# Editing a minibinder against a Hyphomicrobium AMP-binding protein

The target is an AMP-binding domain-containing protein from Hyphomicrobium.

Target sequence: MRKSIGTSAALDIIGDFQDVLRDRLYEFEKCKDASPAAQFKVLHDLSTTAETLGLLELALASERLVYQLRYDPDAPYDSDLSAAVVDAGGRAIHAIEDYLRHASH

Starting binder sequence: SDPLEELLEEAYEYRRTLTADYERKLAEIERLPEEEREEALLRLEDYYNTMSKAISRVKARLIARIEEARRAAA

This is the structural model for those sequences.
């Protein structure tokens, strides 16, 4: 008797996480002027969500900004790294949509 | 093409890119004033170790998902 979670169950989990990912990206866009602690929490949650979904570009972009915030305390919130997170987030959403579309056929 | 396998190929590509970027940044550090090199090296090693571990975790997760999908299709 097979007990493993199959492709259909994996798709349901990924679909649920798509909504979580959208929420994390929205929170990231809102956190620009938040406290450093709030920014770290949002980026950590975003990176963790991305890793769970296998979205490496987004996970790495998030980690780059976390690194900049941790190791360069005198630098302003880097707008280029922030833009990279937003851009990677957009591509991540499209990748999930593509995955769900292919698996639904 | 299979979206999971495309994501796995992306992970291999990012590892190659990370390695090349590491080598380039190491060469740049060698050209810094001597008093700046030790700190720059420590930050570089920490950064790329962190990124390499993230790539490894994602790769392992994608491989597991591909295996699950293959078993479900059998």
């Amino acid at each position: 008797m097979r007990k493993s979670i199959g492709t259909s169950a994996a798709l349901d989990i990924i679909g649920d996480f798509q909504d979580v990912l959208r929420d994390r990206l929205y929170e990231f866009e809102k956190c620009k002027d938040a406290s450093p602690a709030a920014q770290f929490k949002v980026l950590h949650d975003l990176s963790t969500t991305a890793e769970t979904l296998g979205l490496l570009e987004l996970a790495l972009a998030s980690e780059r900004l976390v690194y900049q915030l941790r190791y360069d305390p005198d630098a302003p919130y880097d707008s280029d790294l922030s833009a990279a997170v937003v851009d990677a987030g957009g591509r991540a959403i499209h990748a999930i949509e593509d995955y769900l579309r292919h698996a639904s056929h | 093409s299979d979206p999971l396998e495309e994501l796995l190929e992306e992970a291999y590509e990012y590892r190659r890119t990370l390695t090349a970027d590491y080598e380039r940044k190491l060469a740049e550090i060698e050209r810094l004033p001597e008093e700046e090199r030790e700190e720059a090296l420590l930050r570089l090693e920490d950064y790329y170790n962190t990124m390499s571990k993230a790539i490894s975790r994602v790769k392992a997760r994608l491989i597991a998902r591909i295996e699950e999908a293959r078993r479900a299709a059998a």

All structures and binding effects described here are computed predictions, not measurements.

## R61A

Q: Arg61, on the binder's second helix, hydrogen-bonds to the backbone of target Glu51 and rests against target Thr52. What does alanine do here?

A: Computed binding holds about level, and the starting design remains the parent, the best design so far. Ala61 only grazes those residues, while binder Tyr14 gains a hydrogen bond to target Arg64 that may offset the loss.

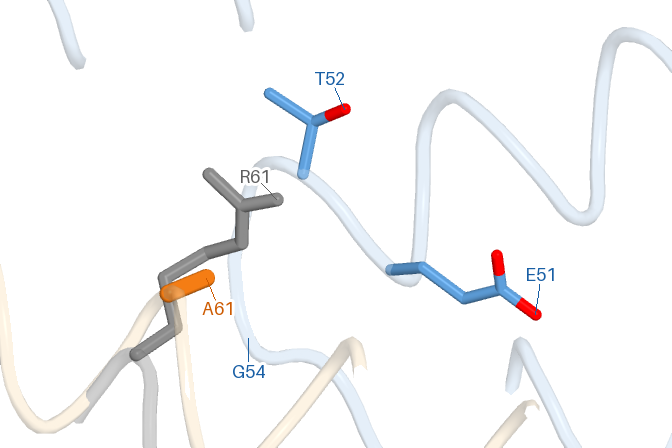
R61A near target Glu51, Thr52 and Gly54, with the old side chain gray, the new one orange and target residues blue. Dashes in these pictures mark polar contacts in a single prediction; the discussion ignores those that don't recur across predictions.

## L4P, D46N and A69V

Q: Binder Asp46, on the second helix, packs against target Tyr71 and hydrogen-bonds to it, while binder Leu4 and Ala69 make no lasting target contact. How does editing all three fare?

A: Computed binding goes down, and the candidate cannot be reliably placed on the target. Proline may disturb the first helix, or asparagine may suit Tyr71 less well.

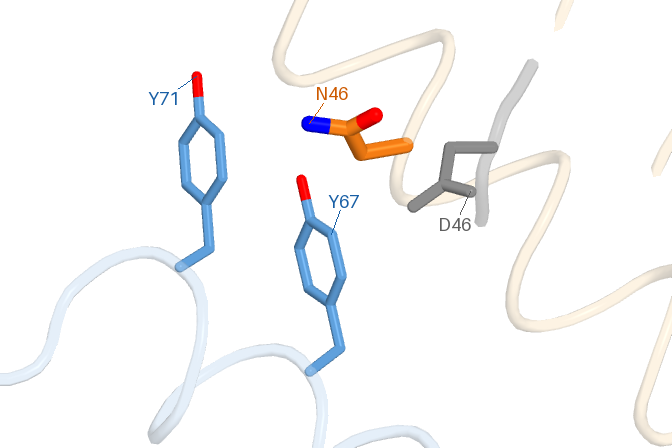
D46N beside target Tyr67 and Tyr71.

## P3E and L4E

Q: Pro3 and Leu4, early in the binder's first helix, have no consistent target partners. What if both become glutamate?

A: The candidate is a poorer predicted binder, with no dependable bound arrangement. The parent's contacts do not explain why.

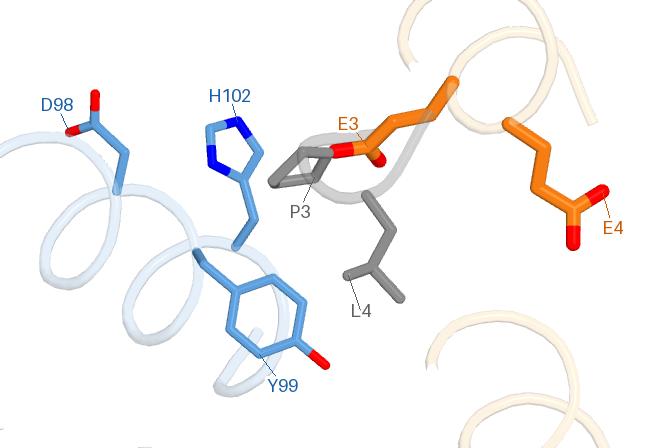
P3E and L4E overlaid on the parent's pose, near target Asp98, Tyr99 and His102.

## T50Q and R65V

Q: On the binder's second helix, Thr50 skims target Glu63, while Arg65 hydrogen-bonds to the backbone of target Thr52 and Leu53 and leans on Leu53. What do glutamine and valine do?

A: The pair is predicted to diminish binding and leaves the binder's placement uncertain. Valine cannot make arginine's side-chain hydrogen bonds, a plausible cost, though Gln50 may share the blame.

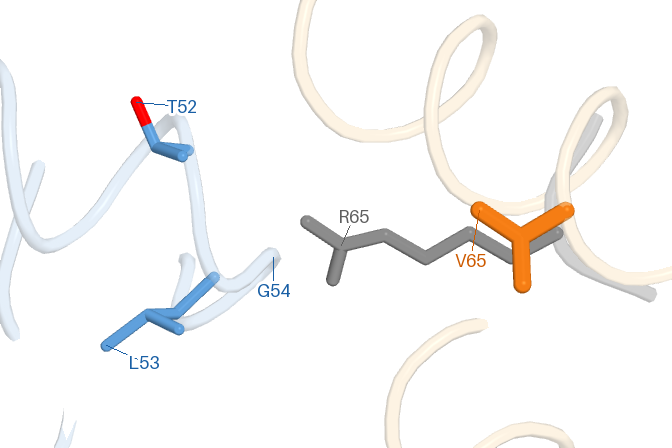
R65V overlaid on the parent's pose, near target Thr52, Leu53 and Gly54.

## D46V

Q: What happens when binder Asp46, the hydrogen-bonding partner of target Tyr71, alone becomes valine?

A: Computed binding goes down, and no clear complex emerges. Valine's side chain cannot accept a hydrogen bond, which suggests that Tyr71 needs more than a nonpolar neighbor.

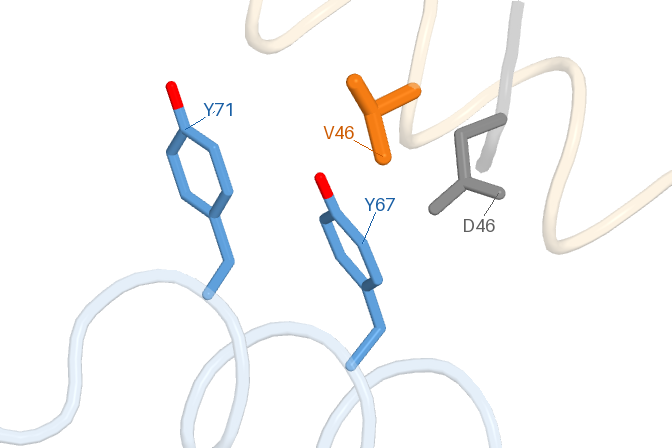
D46V beside target Tyr67 and Tyr71.

## A54S

Q: Ala54, in the binder's second helix, brushes target Glu51, Leu56 and Leu60. What comes of serine here?

A: Computed binding goes up, and this candidate becomes the parent. Ser54 hydrogen-bonds to Glu51, probably helping by giving the carboxylate a partner while adding little bulk.

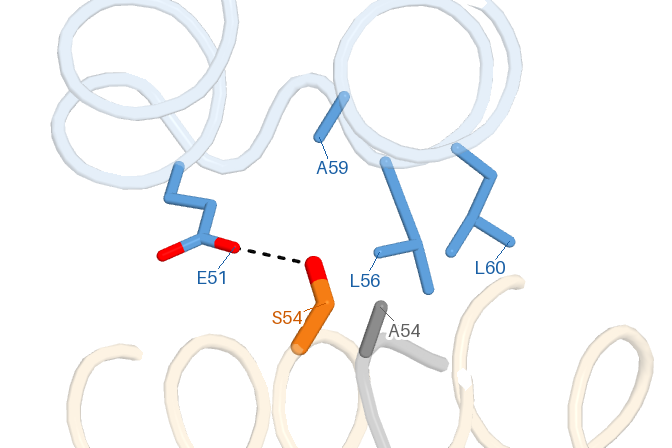
A54S among target Glu51, Leu56, Ala59 and Leu60.

## T50Y and R65S

Q: Binder Thr50 now rests on target Glu63, and binder Arg65 hydrogen-bonds to the backbone of target Thr52. How do tyrosine and serine compare?

A: They make a far poorer predicted binder, without a trustworthy fit. The ring may be too bulky, serine may be too short to reach the backbone, or both.

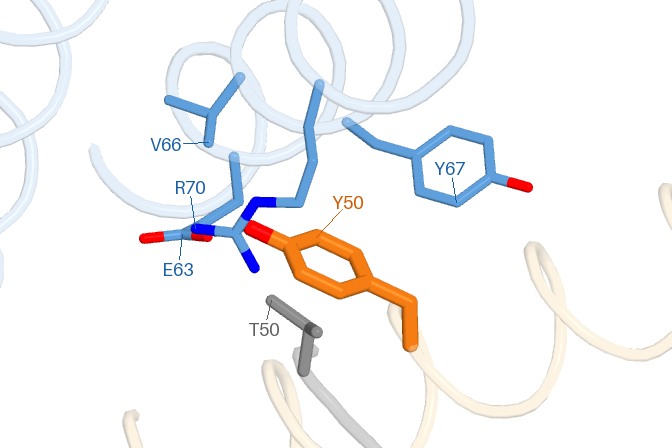
T50Y near target Glu63, Val66, Tyr67 and Arg70.

## P3M, K59M and R65G

Q: In this parent, binder Pro3 touches target Tyr99, binder Lys59 has no regular target partner, and binder Arg65 bonds to target Thr52's backbone. What follows from two methionines and a glycine?

A: Computed binding goes down. None of the new residues holds the target, and although binder Arg57 gains packing with target Glu51, binder Tyr14 and Ile55 lose theirs with target Glu57 and Leu56, respectively. Glycine may contribute by removing the backbone bond and loosening the helix.

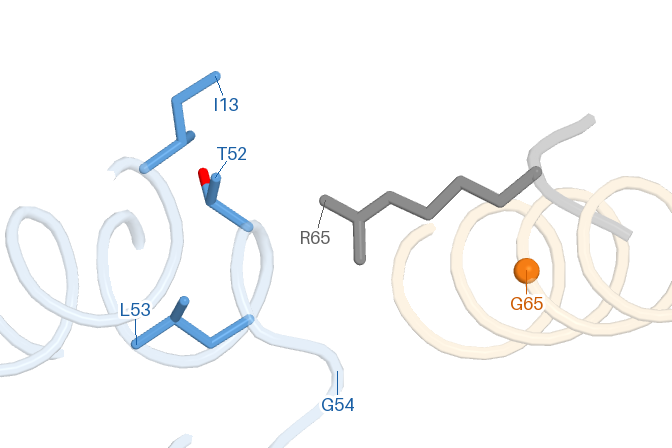
R65G near target Ile13, Thr52, Leu53 and Gly54.

## T50I

Q: Binder Thr50 lies against target Glu63. What does isoleucine alone do?

A: It is predicted to boost binding and is carried forward. Ile50 keeps the Glu63 contact, while binder Tyr47 gains packing and a hydrogen bond with target Arg64. Branched like threonine but more hydrophobic, isoleucine may better cover the carbon stem of Glu63.

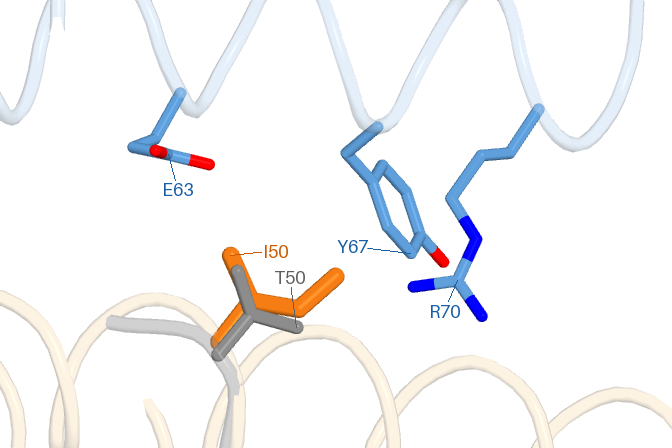
T50I near target Glu63, Tyr67 and Arg70.

## A64Q

Q: Ala64, on the binder's second helix, makes no sustained target contact. Does glutamine change anything?

A: Yes, computed binding goes down. Gln64 does not engage the target either, so the contacts offer no explanation.

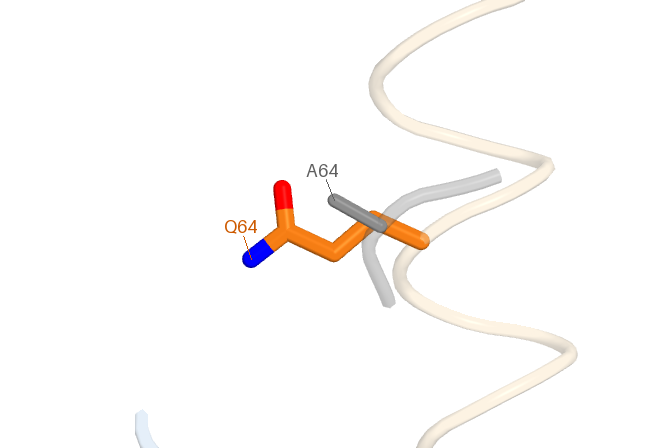
A64Q, with no target residue close enough to draw.

## V58Q

Q: Val58, on the binder's second helix, nestles against target Glu51, Gly54 and Leu56. How does glutamine fare here?

A: Computed binding goes down sharply, and the binder has no convincing position. A longer, polar side chain probably fits badly where compact valine meets the target's glycine loop and nearby leucine.

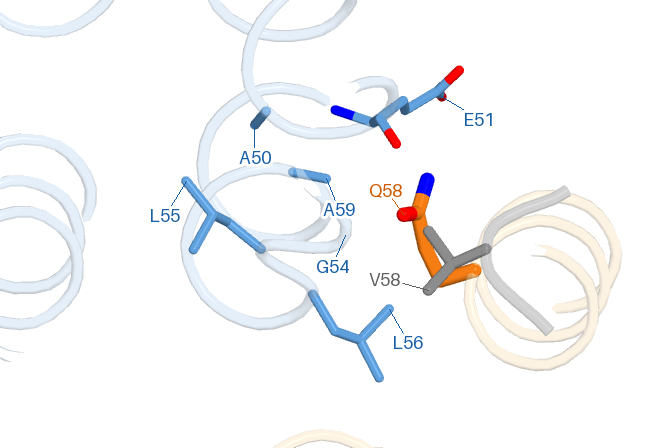
V58Q among target residues including Glu51, Gly54 and Leu56.

## R61A with Ser54 and Ile50 present

Q: Binder Arg61 now simply rests on target Thr52. What does alanine do in this setting?

A: Predicted binding is essentially unchanged, so the parent stays. Ala61 scarcely reaches target Glu51 and Thr52. Gains elsewhere, such as binder Leu62 against target Gly54, may balance losses such as binder Ile55 against target Leu56.

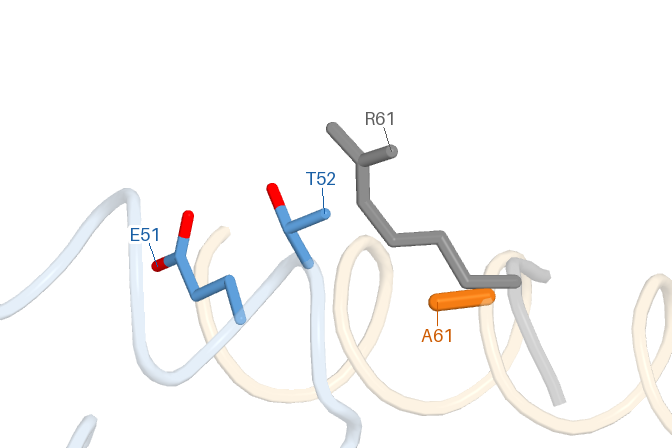
R61A beside target Glu51 and Thr52.

## Y14F, I55M and V58I

Q: Binder Tyr14 covers target Leu56, Glu57 and Leu60, binder Ile55 meets the same leucines, and binder Val58 touches target Glu51, Gly54 and Leu56. What if each becomes a chemical relative?

A: The combination is predicted to diminish binding greatly, with no reliable docking. Reshaping so much around Leu56 may spoil a close fit, but no single edit can be blamed.

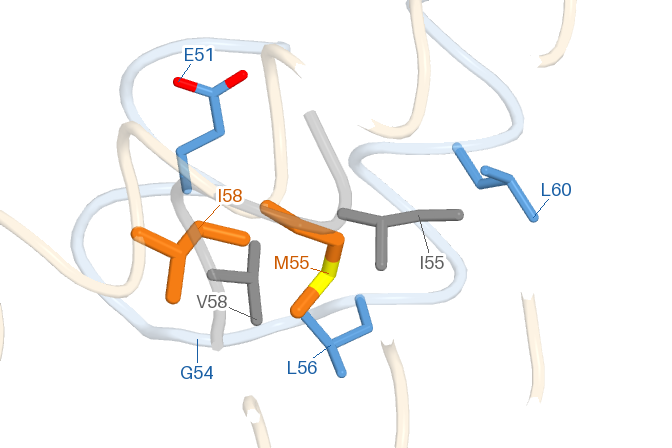
V58I and I55M near target Glu51, Gly54, Leu56 and Leu60.

## L7M, Y14T and A64Q

Q: On the binder's first helix, Leu7 grazes target Gly54 and Tyr14 covers target Leu56, Glu57 and Leu60, while binder Ala64 sits off the interface. How does this trio of edits fare?

A: The candidate is a better predicted binder, and all three edits are kept. Met7 settles against Gly54, Thr14 retains only Leu56, and Gln64 stays unengaged. Binder Arg57 gains packing with target Glu51, while binder Ile55 loses Leu56. Since A64Q alone is unfavorable, the benefit likely involves the first helix, perhaps through methionine's longer reach.

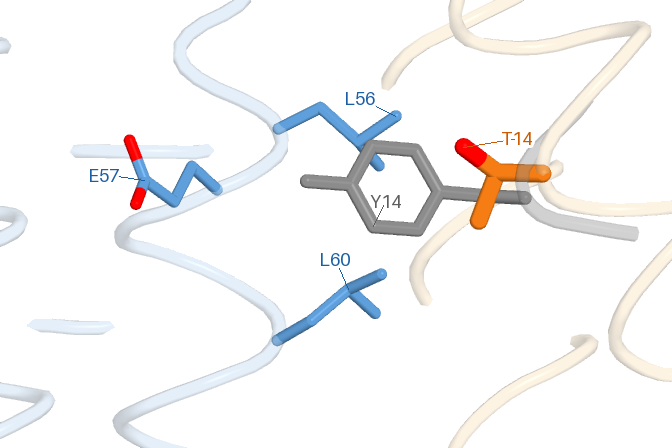
Y14T near target Leu56, Glu57 and Leu60.

## E10L and R43I

Q: Glu10, on the binder's first helix, skims target Leu56. Arg43, on its second, has a backbone hydrogen bond to target Tyr67 and lies against target Tyr71. What do leucine and isoleucine do?

A: Computed binding goes down steeply. These contacts all persist, so they do not account for the drop. Trading charges for hydrophobic groups at possibly exposed positions may be the cost.

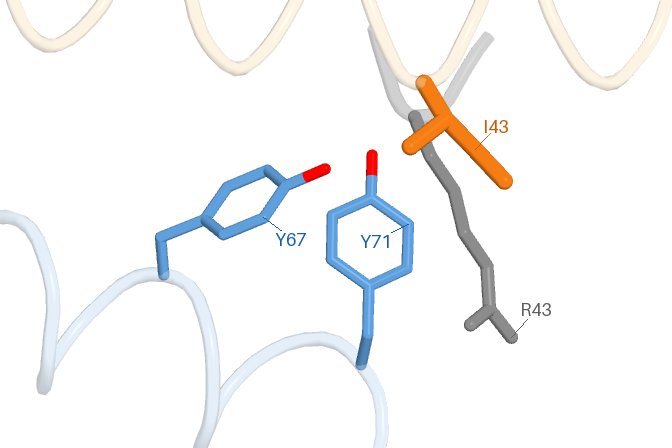
R43I beside target Tyr67 and Tyr71.

## E10T and R61A

Q: Binder Glu10 lightly touches target Leu56, and binder Arg61 leans on target Thr52. What results from threonine and alanine together?

A: Computed binding goes up, and both edits are kept. Thr10 only brushes Leu56, as Ala61 does target Glu51 and Thr52, so no new contact explains the gain. R61A is neutral in earlier parents, which hints at E10T, perhaps through removing a negative charge that starts out near target Glu57, but that edit is not tested alone.

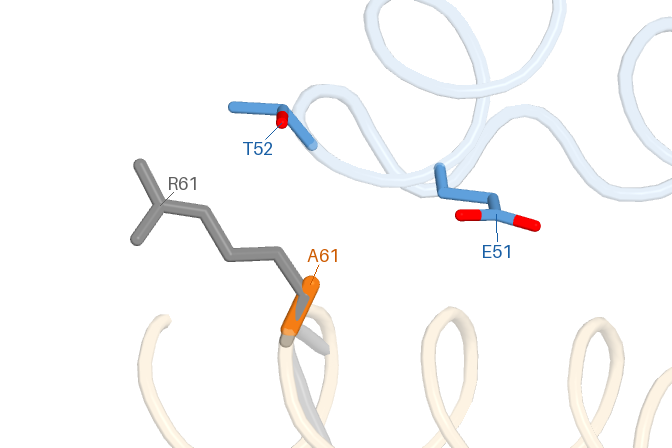
R61A near target Glu51 and Thr52.

## What this target wants from a binder

The last candidate is the best overall and a far better predicted binder than the start, with a confidently modelled interface. It carries L7M, E10T, Y14T, T50I, A54S, R61A and A64Q.

Final binder sequence: SDPLEEMLETAYETRRTLTADYERKLAEIERLPEEEREEALLRLEDYYNIMSKSISRVKAALIQRIEEARRAAA

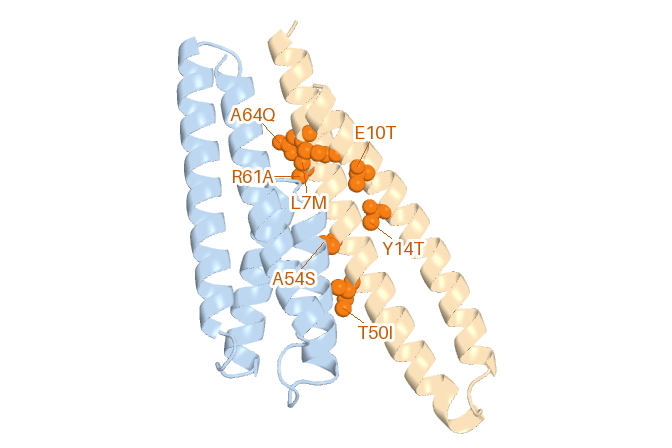
The whole final complex, with the target pale blue, the binder pale orange and side chains that differ from the start as orange spheres.

The predictions favor an interface carried mainly by the binder's second helix, with a hydrophobic center. Binder Ile50 lies on target Glu63 and Tyr67, binder Met51 and Ile55 meet target Leu60, and compact binder Val58 fits by target Gly54 and Leu56, supported by binder Leu62 and Thr14.

Around this center, they favor polar partners. Binder Ser54 hydrogen-bonds to target Glu51, and binder Arg57 forms a salt bridge with it. Binder Asp46 bonds to target Tyr71, binder Tyr47 to target Arg64, and binder Arg65 to the backbone of target Thr52 and Leu53. Binder Arg43 adds packing against Tyr71, whereas alanine suffices at binder position 61.

In the binder, the predictions argue against glutamine at 58, valine at 46 and A64Q on its own. With evidence only from combined edits, they also disfavor replacing Arg65 or residues 3 and 4, making positions 10 and 43 both hydrophobic, and reshaping 14, 55 and 58 together.